Scientist: This site on pyruvate kinase from Alkalihalophilus mixes acidic side chains, a lysine, exposed backbone and small hydrophobic patches. How does an antibody Fv make up for the water it strips from so polar a surface?

The target: MEKYTVDRIEDGQMAVLLKRDDEKISKDVSLDDLPKGISEGDILSIRFDEQGNIVQAKILKVEKEAALKKANDLLEKLRNKNKKS

The starting Fv: VH: DVQLQESGPSLVKPSQTLSLTCSVTGDSIRTKGWSWIRKFPGNRLEYMGYVFLLDQTDYNPSLKSRISITRDTSKNQYYLDLNSVTTEDTATYYCANGSLAYWGQGTLVTVSA VL: DIVLTQSPATLSVTPGNSVSLSCRASQSVSLRLHWYQQKSHESPRLLIKAAKNRESGIPSRFSGSGSGTDFTLSINSVETEDFGMYFCQQDKTANSTFGGGTKLEIK

Computed backbone of the complex, before any changes:
């Protein structure tokens, strides 16, 4: 799993990805092969196979922030429920 | 070329689960996203959601409590389950690829007592 | 949700004339606006991808323009096989949405 920044989106169809630990490495990837809702500046976790196909792809900050918020909300509900009982 | 075909029941009773299968040929479903869309009477289209790599899903918020989209990569099929249906779920259901470039022929599902 | 408003709802045209169909988004979708045709008893057919890119096999009389919030599908010299429903769709956000459609019918 490598982290990439969406540097730009060309013609509304292609994302130019820059590898976060070595921005000299760039990859041009169709938006059709990425998670929906990608914007410029998003950070992606991607794994490519030996043929260069994407086999894992994830939007890191948005998905992680949403998951953490959901977990924290559930924990607060459990804490409040336990206080009343 | 990619081809998609919906299958499942055409009649479902209220409160039951609507379950549909999309069979995909001409491409592997493993490495791409796959969507469900429905068309209500009156020509209104609604995007329902999709399943993506490693069974990641994203659902229309209006359906999120009732919808499940899953896949079986060994059969090259993906599935729609819509729980607790009402007559308002009567629609033609389409499967499509992630970019909505390739669509199945659609299957009419009527929800009626 | 991003609302796509299509106008007119119905457009009557004599074959051979040209028409323009409008799609307006409630907020910017950049170039992530796509056009579909759906004829009676058929599945939607992708015509134009990313505002302006005609799909393979789509006749050159179809063209798309616009960006941001205002988009147009143009049909130059309408042919009889062009009658049917036309929808715009955005996928700028993960929760994709469709316009309400424009019915193109013979005058």
């Amino acid at each position: 799993m490598e982290k990439y920044t969406v540097d730009r989106i060309e013609d509304g169809q292609m994302a130019v990805l820059l590898k976060r630990d070595d921005e000299k490495i760039s990859k041009d990837v169709s938006l059709d092969d990425l998670p929906k809702g990608i914007s410029e500046g998003d950070i992606l976790s991607i794994r490519f196979d030996e043929q260069g196909n994407i086999v894992q792809a994830k939007i890191l900050k948005v998905e992680k922030e949403a998951a953490l918020k959901k977990a924290n909300d559930l924990l607060e509900k459990l804490r409040n429920k336990n206080k009343k009982s | 070329d990619v081809q998609l075909q919906e299958s499942g029941p055409s009649l479902v009773k209220p409160s039951q689960t609507l379950s549909l299968t999309c069979s995909v040929t001409g491409d592997s479903i493993r490495t791409k996203g796959w969507s469900w869309i429905r068309k209500f009477p009156g020509n209104r289209l609604e995007y329902m959601g999709y399943v993506f790599l490693l069974d990641q899903t994203d659902y229309n918020p209006s359906l999120k409590s009732r919808i499940s989209i899953t896949r079986d990569t060994s059969k090259n099929q993906y599935y729609l389950d819509l729980n607790s249906v009402t007559t308002e779920d009567t629609a033609t259901y389409y499967c499509a690829n992630g970019s909505l470039a390739y669509w199945g022929q659609g299957t009419l599902v009527t929800v009626s007592a | 949700d991003i609302v796509l408003t299509q106008s007119p709802a119905t457009l009557s045209v004599t074959p051979g004339n040209s028409v323009s169909l409008s799609c307006r988004a409630s907020q910017s979708v950049s170039l992530r606006l796509h056009w579909y045709q759906q004829k009676s008893h058929e599945s939607p057919r992708l015509l134009i991808k990313a505002a302006k890119n005609r799909e393979s096999g789509i006749p050159s009389r179809f063209s798309g323009s616009g960006s941001g919030t205002d988009f147009t599908l143009s049909i130059n010299s309408v042919e009889t096989e062009d009658f049917g429903m036309y929808f715009c769709q955005q996928d700028k956000t993960a929760n994709s949405t469709f316009g309400g459609g424009t019915k193109l019918e013979i005058k």

Colleague: We can compare swaps, though every structure and binding outcome here is a computed prediction, not an assay result. Numbering is sequential along each chain. Binder residues are marked heavy or light, all others are the target's, and the baseline is the best design so far.

Scientist: Is heavy G98A/S99R with light R32L an upgrade?

Colleague: Yes, a predicted upgrade, and it becomes the baseline. Heavy S99 only rests against D32, whereas arginine forms a salt bridge with it and also reaches target L31. Heavy A98 keeps the backbone hydrogen bond to K36. Light L32 still touches G12 but gives up the arginine's hydrogen bond there and its contact with target L31. The new salt bridge may drive the gain, but the swaps come together.

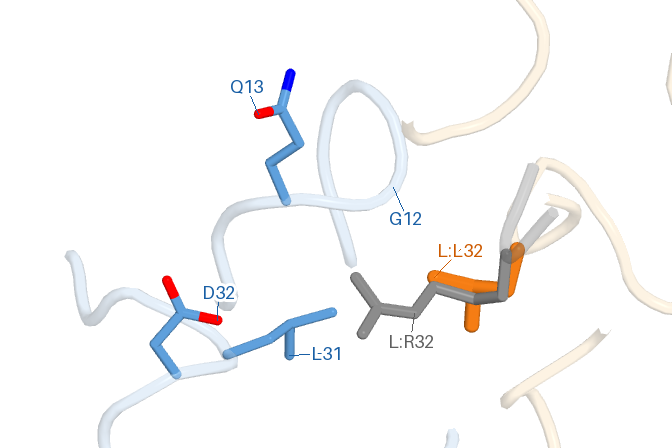
Light R32L near target G12, Q13, L31 and D32, with the old side chain gray, the new one orange and target residues blue. Dashes in these pictures mark polar contacts in a single prediction; a bond that most other predictions lack is treated as absent in the text.

Scientist: I'm thinking about heavy Y50Q/F52G with light A94P. Worth it?

Colleague: Probably not; binding is predicted to fall sharply. Heavy Y50 hydrogen-bonds to the K36 backbone, heavy F52 covers D33, L34 and P35, and light A94 touches K36. The variant has no reliable placement. Removing both rings plausibly leaves this stretch unsupported.

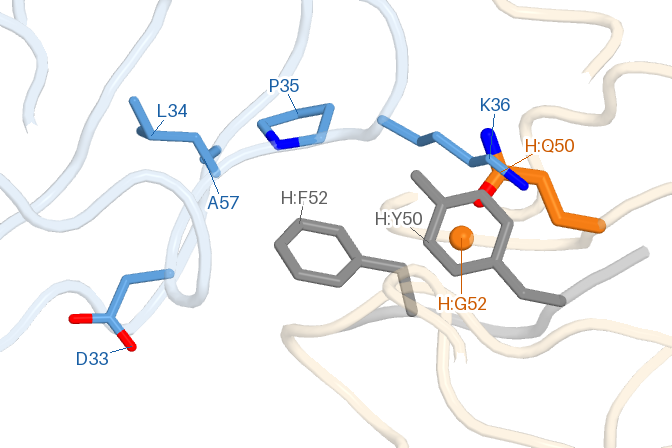
Heavy Y50Q/F52G beside target D33, L34, P35 and K36.

Scientist: What does heavy L54E/R99L with light K92G do to binding strength?

Colleague: Predicted strength decreases greatly, and the new contacts are uncertain. Leucine cannot replace heavy R99's salt bridge to D32, and glutamate puts a charge where heavy L54 leans on target Q56. Light K92 only grazes the target, so I suspect the heavy swaps.

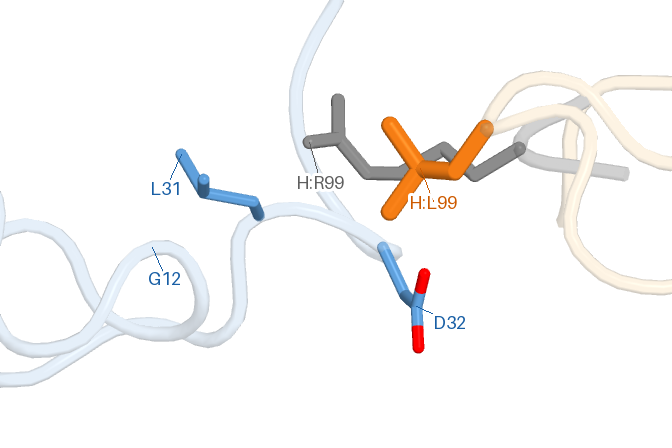
Heavy R99L near target G12, L31 and D32.

Scientist: How does heavy K32Y bind compared with the baseline?

Colleague: More weakly, by prediction. Tyrosine lies against D33 but loses the lysine's salt bridge to it. Although heavy R99 gains a hydrogen bond to the backbone of target L31, charge pairing seems worth more here than a ring.

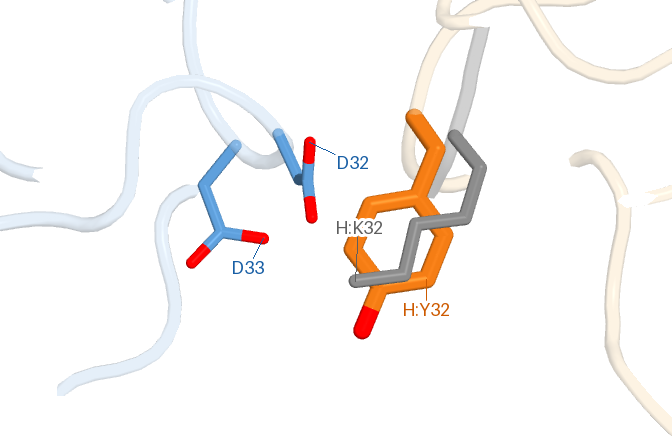
Heavy K32Y beside target D32 and D33.

Scientist: Is heavy R99N an upgrade?

Colleague: No, a large predicted downgrade, with no dependable pose. Short, neutral asparagine cannot reproduce arginine's salt bridge to D32 and is unlikely to reach target L31. This baseline apparently relies on those contacts.

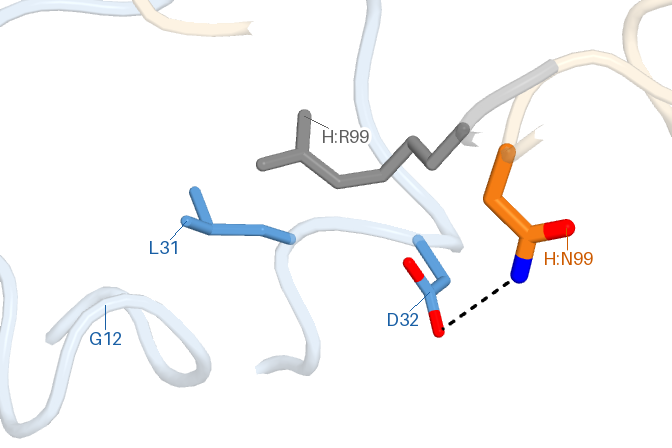
Heavy R99N near target G12, L31 and D32.

Scientist: Is heavy L53E/L54Y with light N53S worth a try?

Colleague: Probably not; a steep fall in binding is expected. Heavy L53 sits against target V55 and Q56, heavy L54 shares the latter, and light N53 just brushes D11 and Q13. Added charge and bulk may disturb the leucines' fit along that strand, but the variant's position is unresolved.

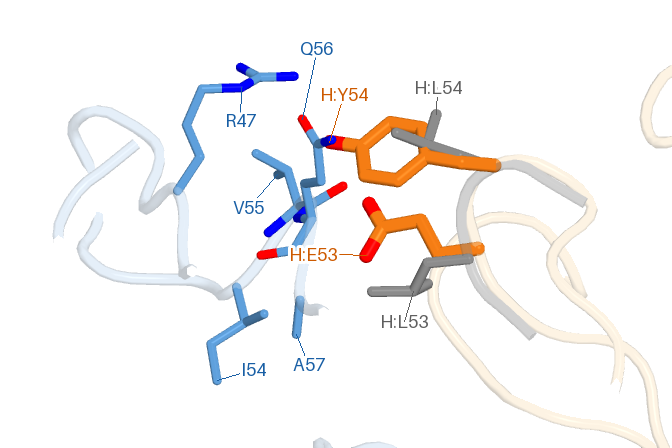
Heavy L53E/L54Y laid onto the baseline pose near target I54, V55 and Q56.

Scientist: What is the impact of heavy Y50F with light K92R/T93P?

Colleague: Computed binding strength drops greatly, and no convincing complex emerges. Phenylalanine lacks the hydroxyl that tyrosine can offer the K36 backbone. Both light positions only skim the loop from K36 to S39, though proline could reshape light CDR3, so the cause stays open.

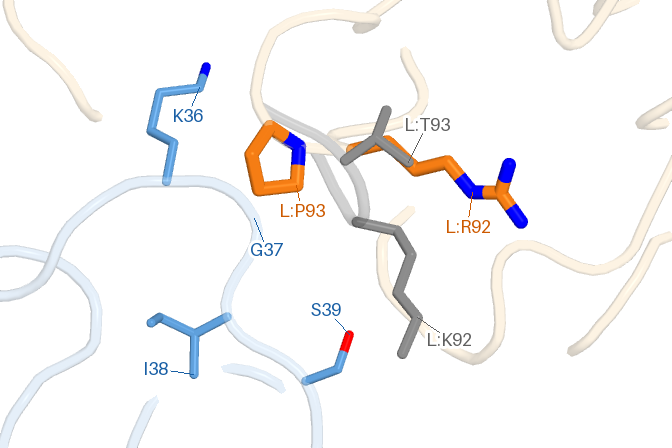
Light K92R/T93P laid onto the baseline pose near target K36, G37, I38 and S39.

Scientist: Compare heavy Y50L plus light L32F/D91E with the baseline.

Colleague: It is predicted to bind far more weakly. Leucine cannot make heavy Y50's hydrogen bond, while larger side chains replace light L32, against G12, and light D91, at the fringe of K36 and G37. Crowding is possible, but there is no trustworthy pose to show it.

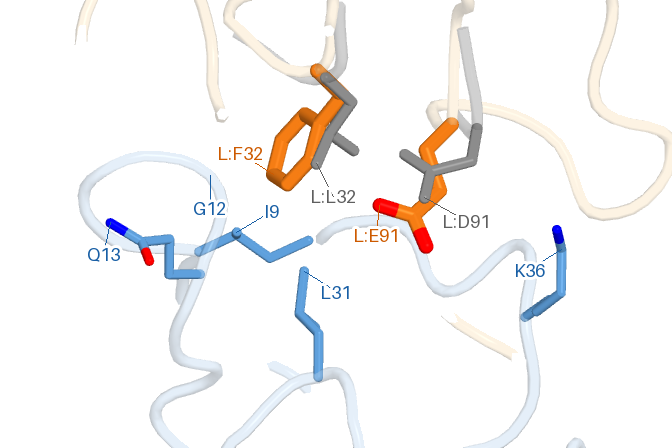
Light L32F/D91E laid onto the baseline pose near target G12, Q13, L31 and K36.

Scientist: Would light K52R/D91P/T93K be an upgrade?

Colleague: No, a severe downgrade in modelled binding, without a settled pose. Light K52 hardly reaches D11, and the other two hardly reach K36 and G37, so the old contacts don't explain the loss.

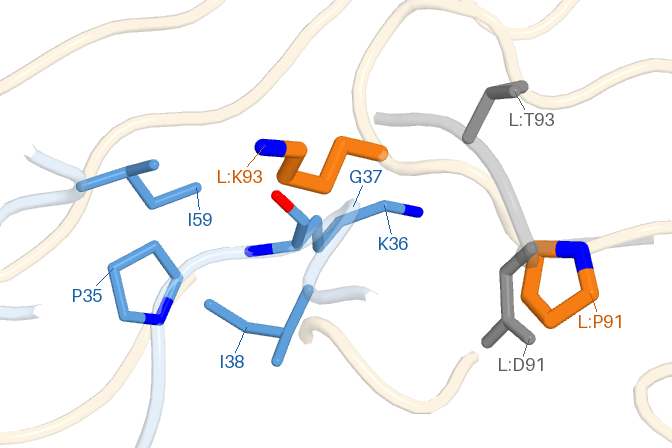
Light D91P/T93K laid onto the baseline pose near target P35, K36, G37 and I38.

Scientist: How about heavy Y50F/A98G with light A94T? Worth it?

Colleague: Probably not; predicted binding falls a long way. All three positions still contact K36, but heavy F50 loses the hydrogen bond to its backbone, and light S96 loses its own bond to K36. New light-chain bonds to D11 and S39 don't appear to compensate, suggesting that polar contacts around K36 matter beyond packing.

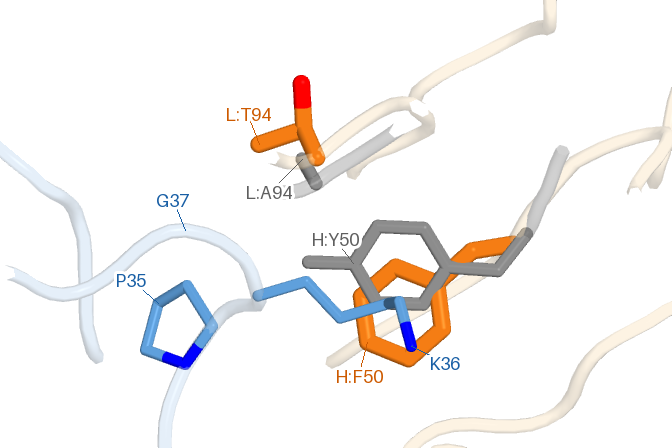
Heavy Y50F and light A94T beside target P35, K36 and G37.

Scientist: Identify the impact of heavy Y50R/L53G/R99N.

Colleague: Predicted binding strength increases, making this the baseline. Heavy R50 trades tyrosine's bond to K36 for hydrogen bonds to the backbone of D32 and L34, and still lies against K36 despite their like charges. Heavy G53 and N99 make little contact, and heavy A98 loses its K36 bond. Meanwhile heavy L54 pairs backbone to backbone with V55, heavy R30 forms a salt bridge with D49, and heavy T31 meets target N53. This rearrangement may explain why heavy R99N, harmful alone, is tolerated here.

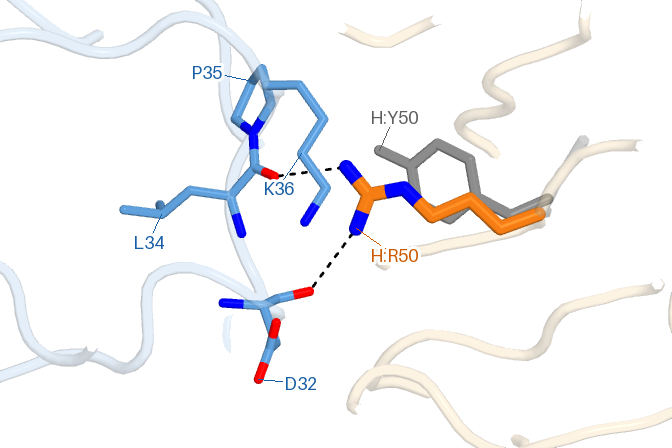
Heavy Y50R near target D32, L34, P35 and K36, with the old binder laid onto the new pose.

Scientist: How does heavy G53E compare with that baseline?

Colleague: It binds far more weakly in the prediction and cannot be placed with confidence. Glycine scarcely meets I54 and V55, but its small size or flexibility may let neighboring heavy L54 pair with the strand. Glutamate would bring bulk and charge beside hydrophobic residues.

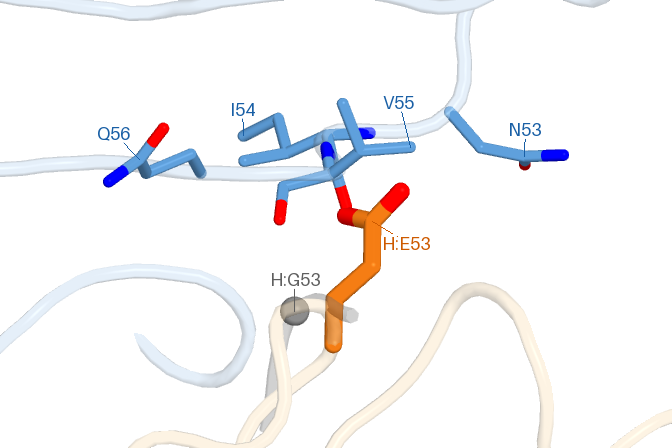
Heavy G53E laid onto the baseline pose near target N53, I54, V55 and Q56.

Scientist: Is light L32R an upgrade?

Colleague: Yes, an upgrade by prediction, and it is carried forward. Leucine only touches G12. The restored arginine hydrogen-bonds to that backbone, lies against target L31 and forms a salt bridge with D32, which it lacks in the starting design. Light K92 also gains a bond to the I38 backbone. Together these seem to outweigh another positive charge near K36.

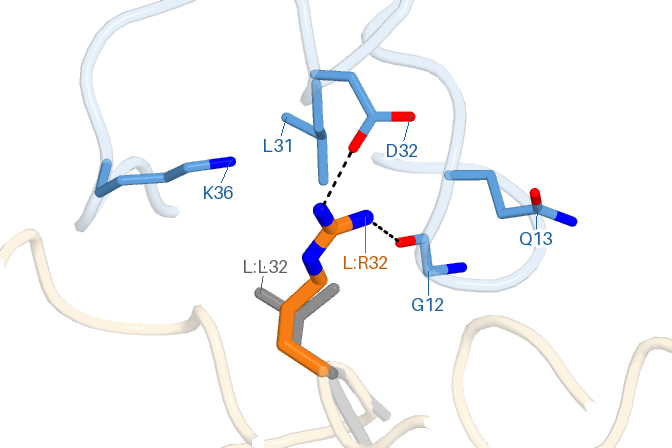
Light L32R among target G12, L31, D32 and K36.

Scientist: Is heavy L54H/N99M with light K52Y worth making?

Colleague: Probably not; much weaker binding is expected, with no clear pose. Heavy L54 nestles against V55, heavy N99 now rests on D32, and light K52 is marginal to D11. Histidine may suit the valine less well, and methionine the acid, but this trial cannot separate them.

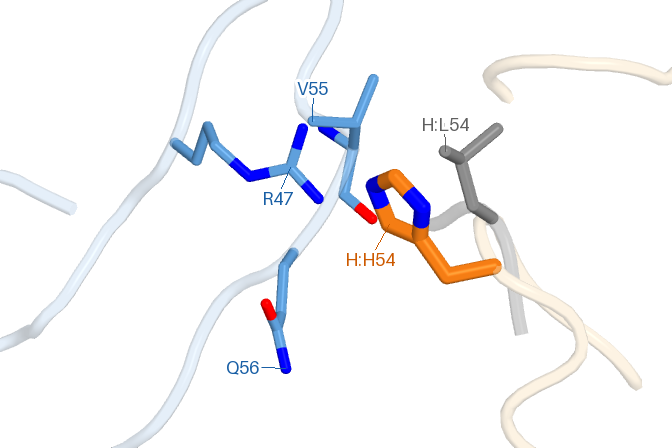
Heavy L54H laid onto the baseline pose near target R47, V55 and Q56.

Scientist: What effect does heavy F52T have on binding strength?

Colleague: A large computed decrease, leaving the pose in doubt. Phenylalanine covers L34 and P35, and threonine is probably too small to shield that hydrophobic patch.

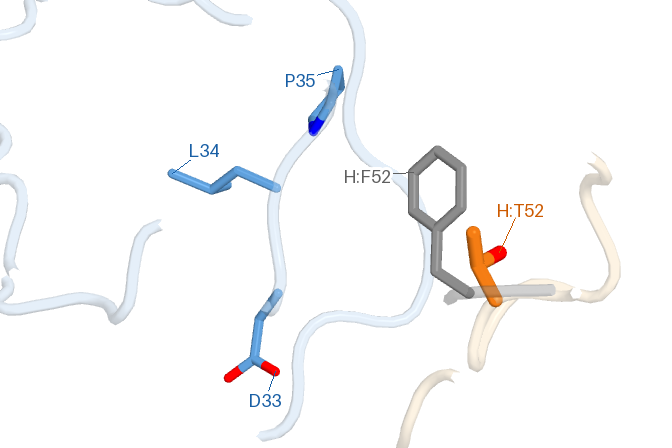
Heavy F52T beside target D33, L34 and P35.

Scientist: Describe how heavy R50G binds relative to the baseline.

Colleague: Far more weakly, as modelled. Glycine makes no lasting contact, so the bonds to the D32 and L34 backbone go, along with this position's packing against K36. Light R32 also loses its salt bridge, suggesting that heavy R50 helps seat both chains.

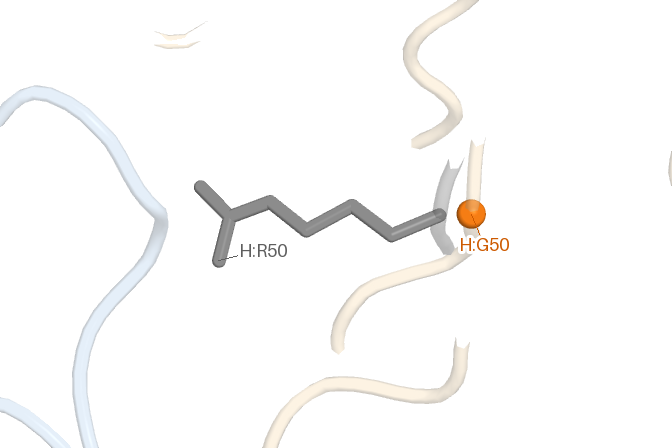
Heavy R50G, with the old binder laid onto the new pose and no target residue close enough to draw.

Scientist: Which design comes out best overall?

Colleague: The one with heavy Y50R/L53G/G98A/S99N and the original light chain. It has a confidently modelled interface and is predicted to bind far better than the start.

Its sequence: VH: DVQLQESGPSLVKPSQTLSLTCSVTGDSIRTKGWSWIRKFPGNRLEYMGRVFGLDQTDYNPSLKSRISITRDTSKNQYYLDLNSVTTEDTATYYCANANLAYWGQGTLVTVSA VL: DIVLTQSPATLSVTPGNSVSLSCRASQSVSLRLHWYQQKSHESPRLLIKAAKNRESGIPSRFSGSGSGTDFTLSINSVETEDFGMYFCQQDKTANSTFGGGTKLEIK

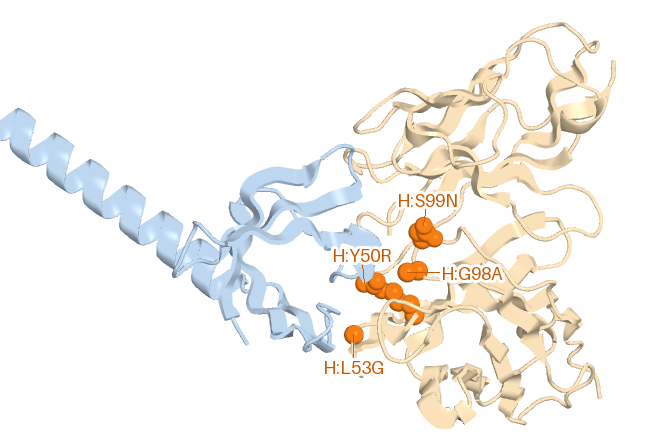
The final complex, with the target pale blue, the binder pale orange and side chains that differ from the start as orange spheres.

Scientist: So what does this target want from a binder?

Colleague: The predictions favor a long hydrogen-bond donor, arginine, at heavy 50 for the D32 and L34 backbone, an aromatic ring at heavy 52 over L34 and P35, and arginine at light 32 for G12 and D32. In the final pose they favor glycine over glutamate at heavy 53, beside heavy L54's pairing with V55. Salt bridges from heavy R30 to D49, light K49 to D32 and light D91 to K36 complete the picture, though no single swap tests them.

They disfavor shrinking heavy 50 or 52 and giving up a salt bridge without compensation. Prolines in light CDR3 appear only in losing combinations, so their own cost is uncertain. And as heavy 99 suggests, what a position tolerates can change when its neighbors do.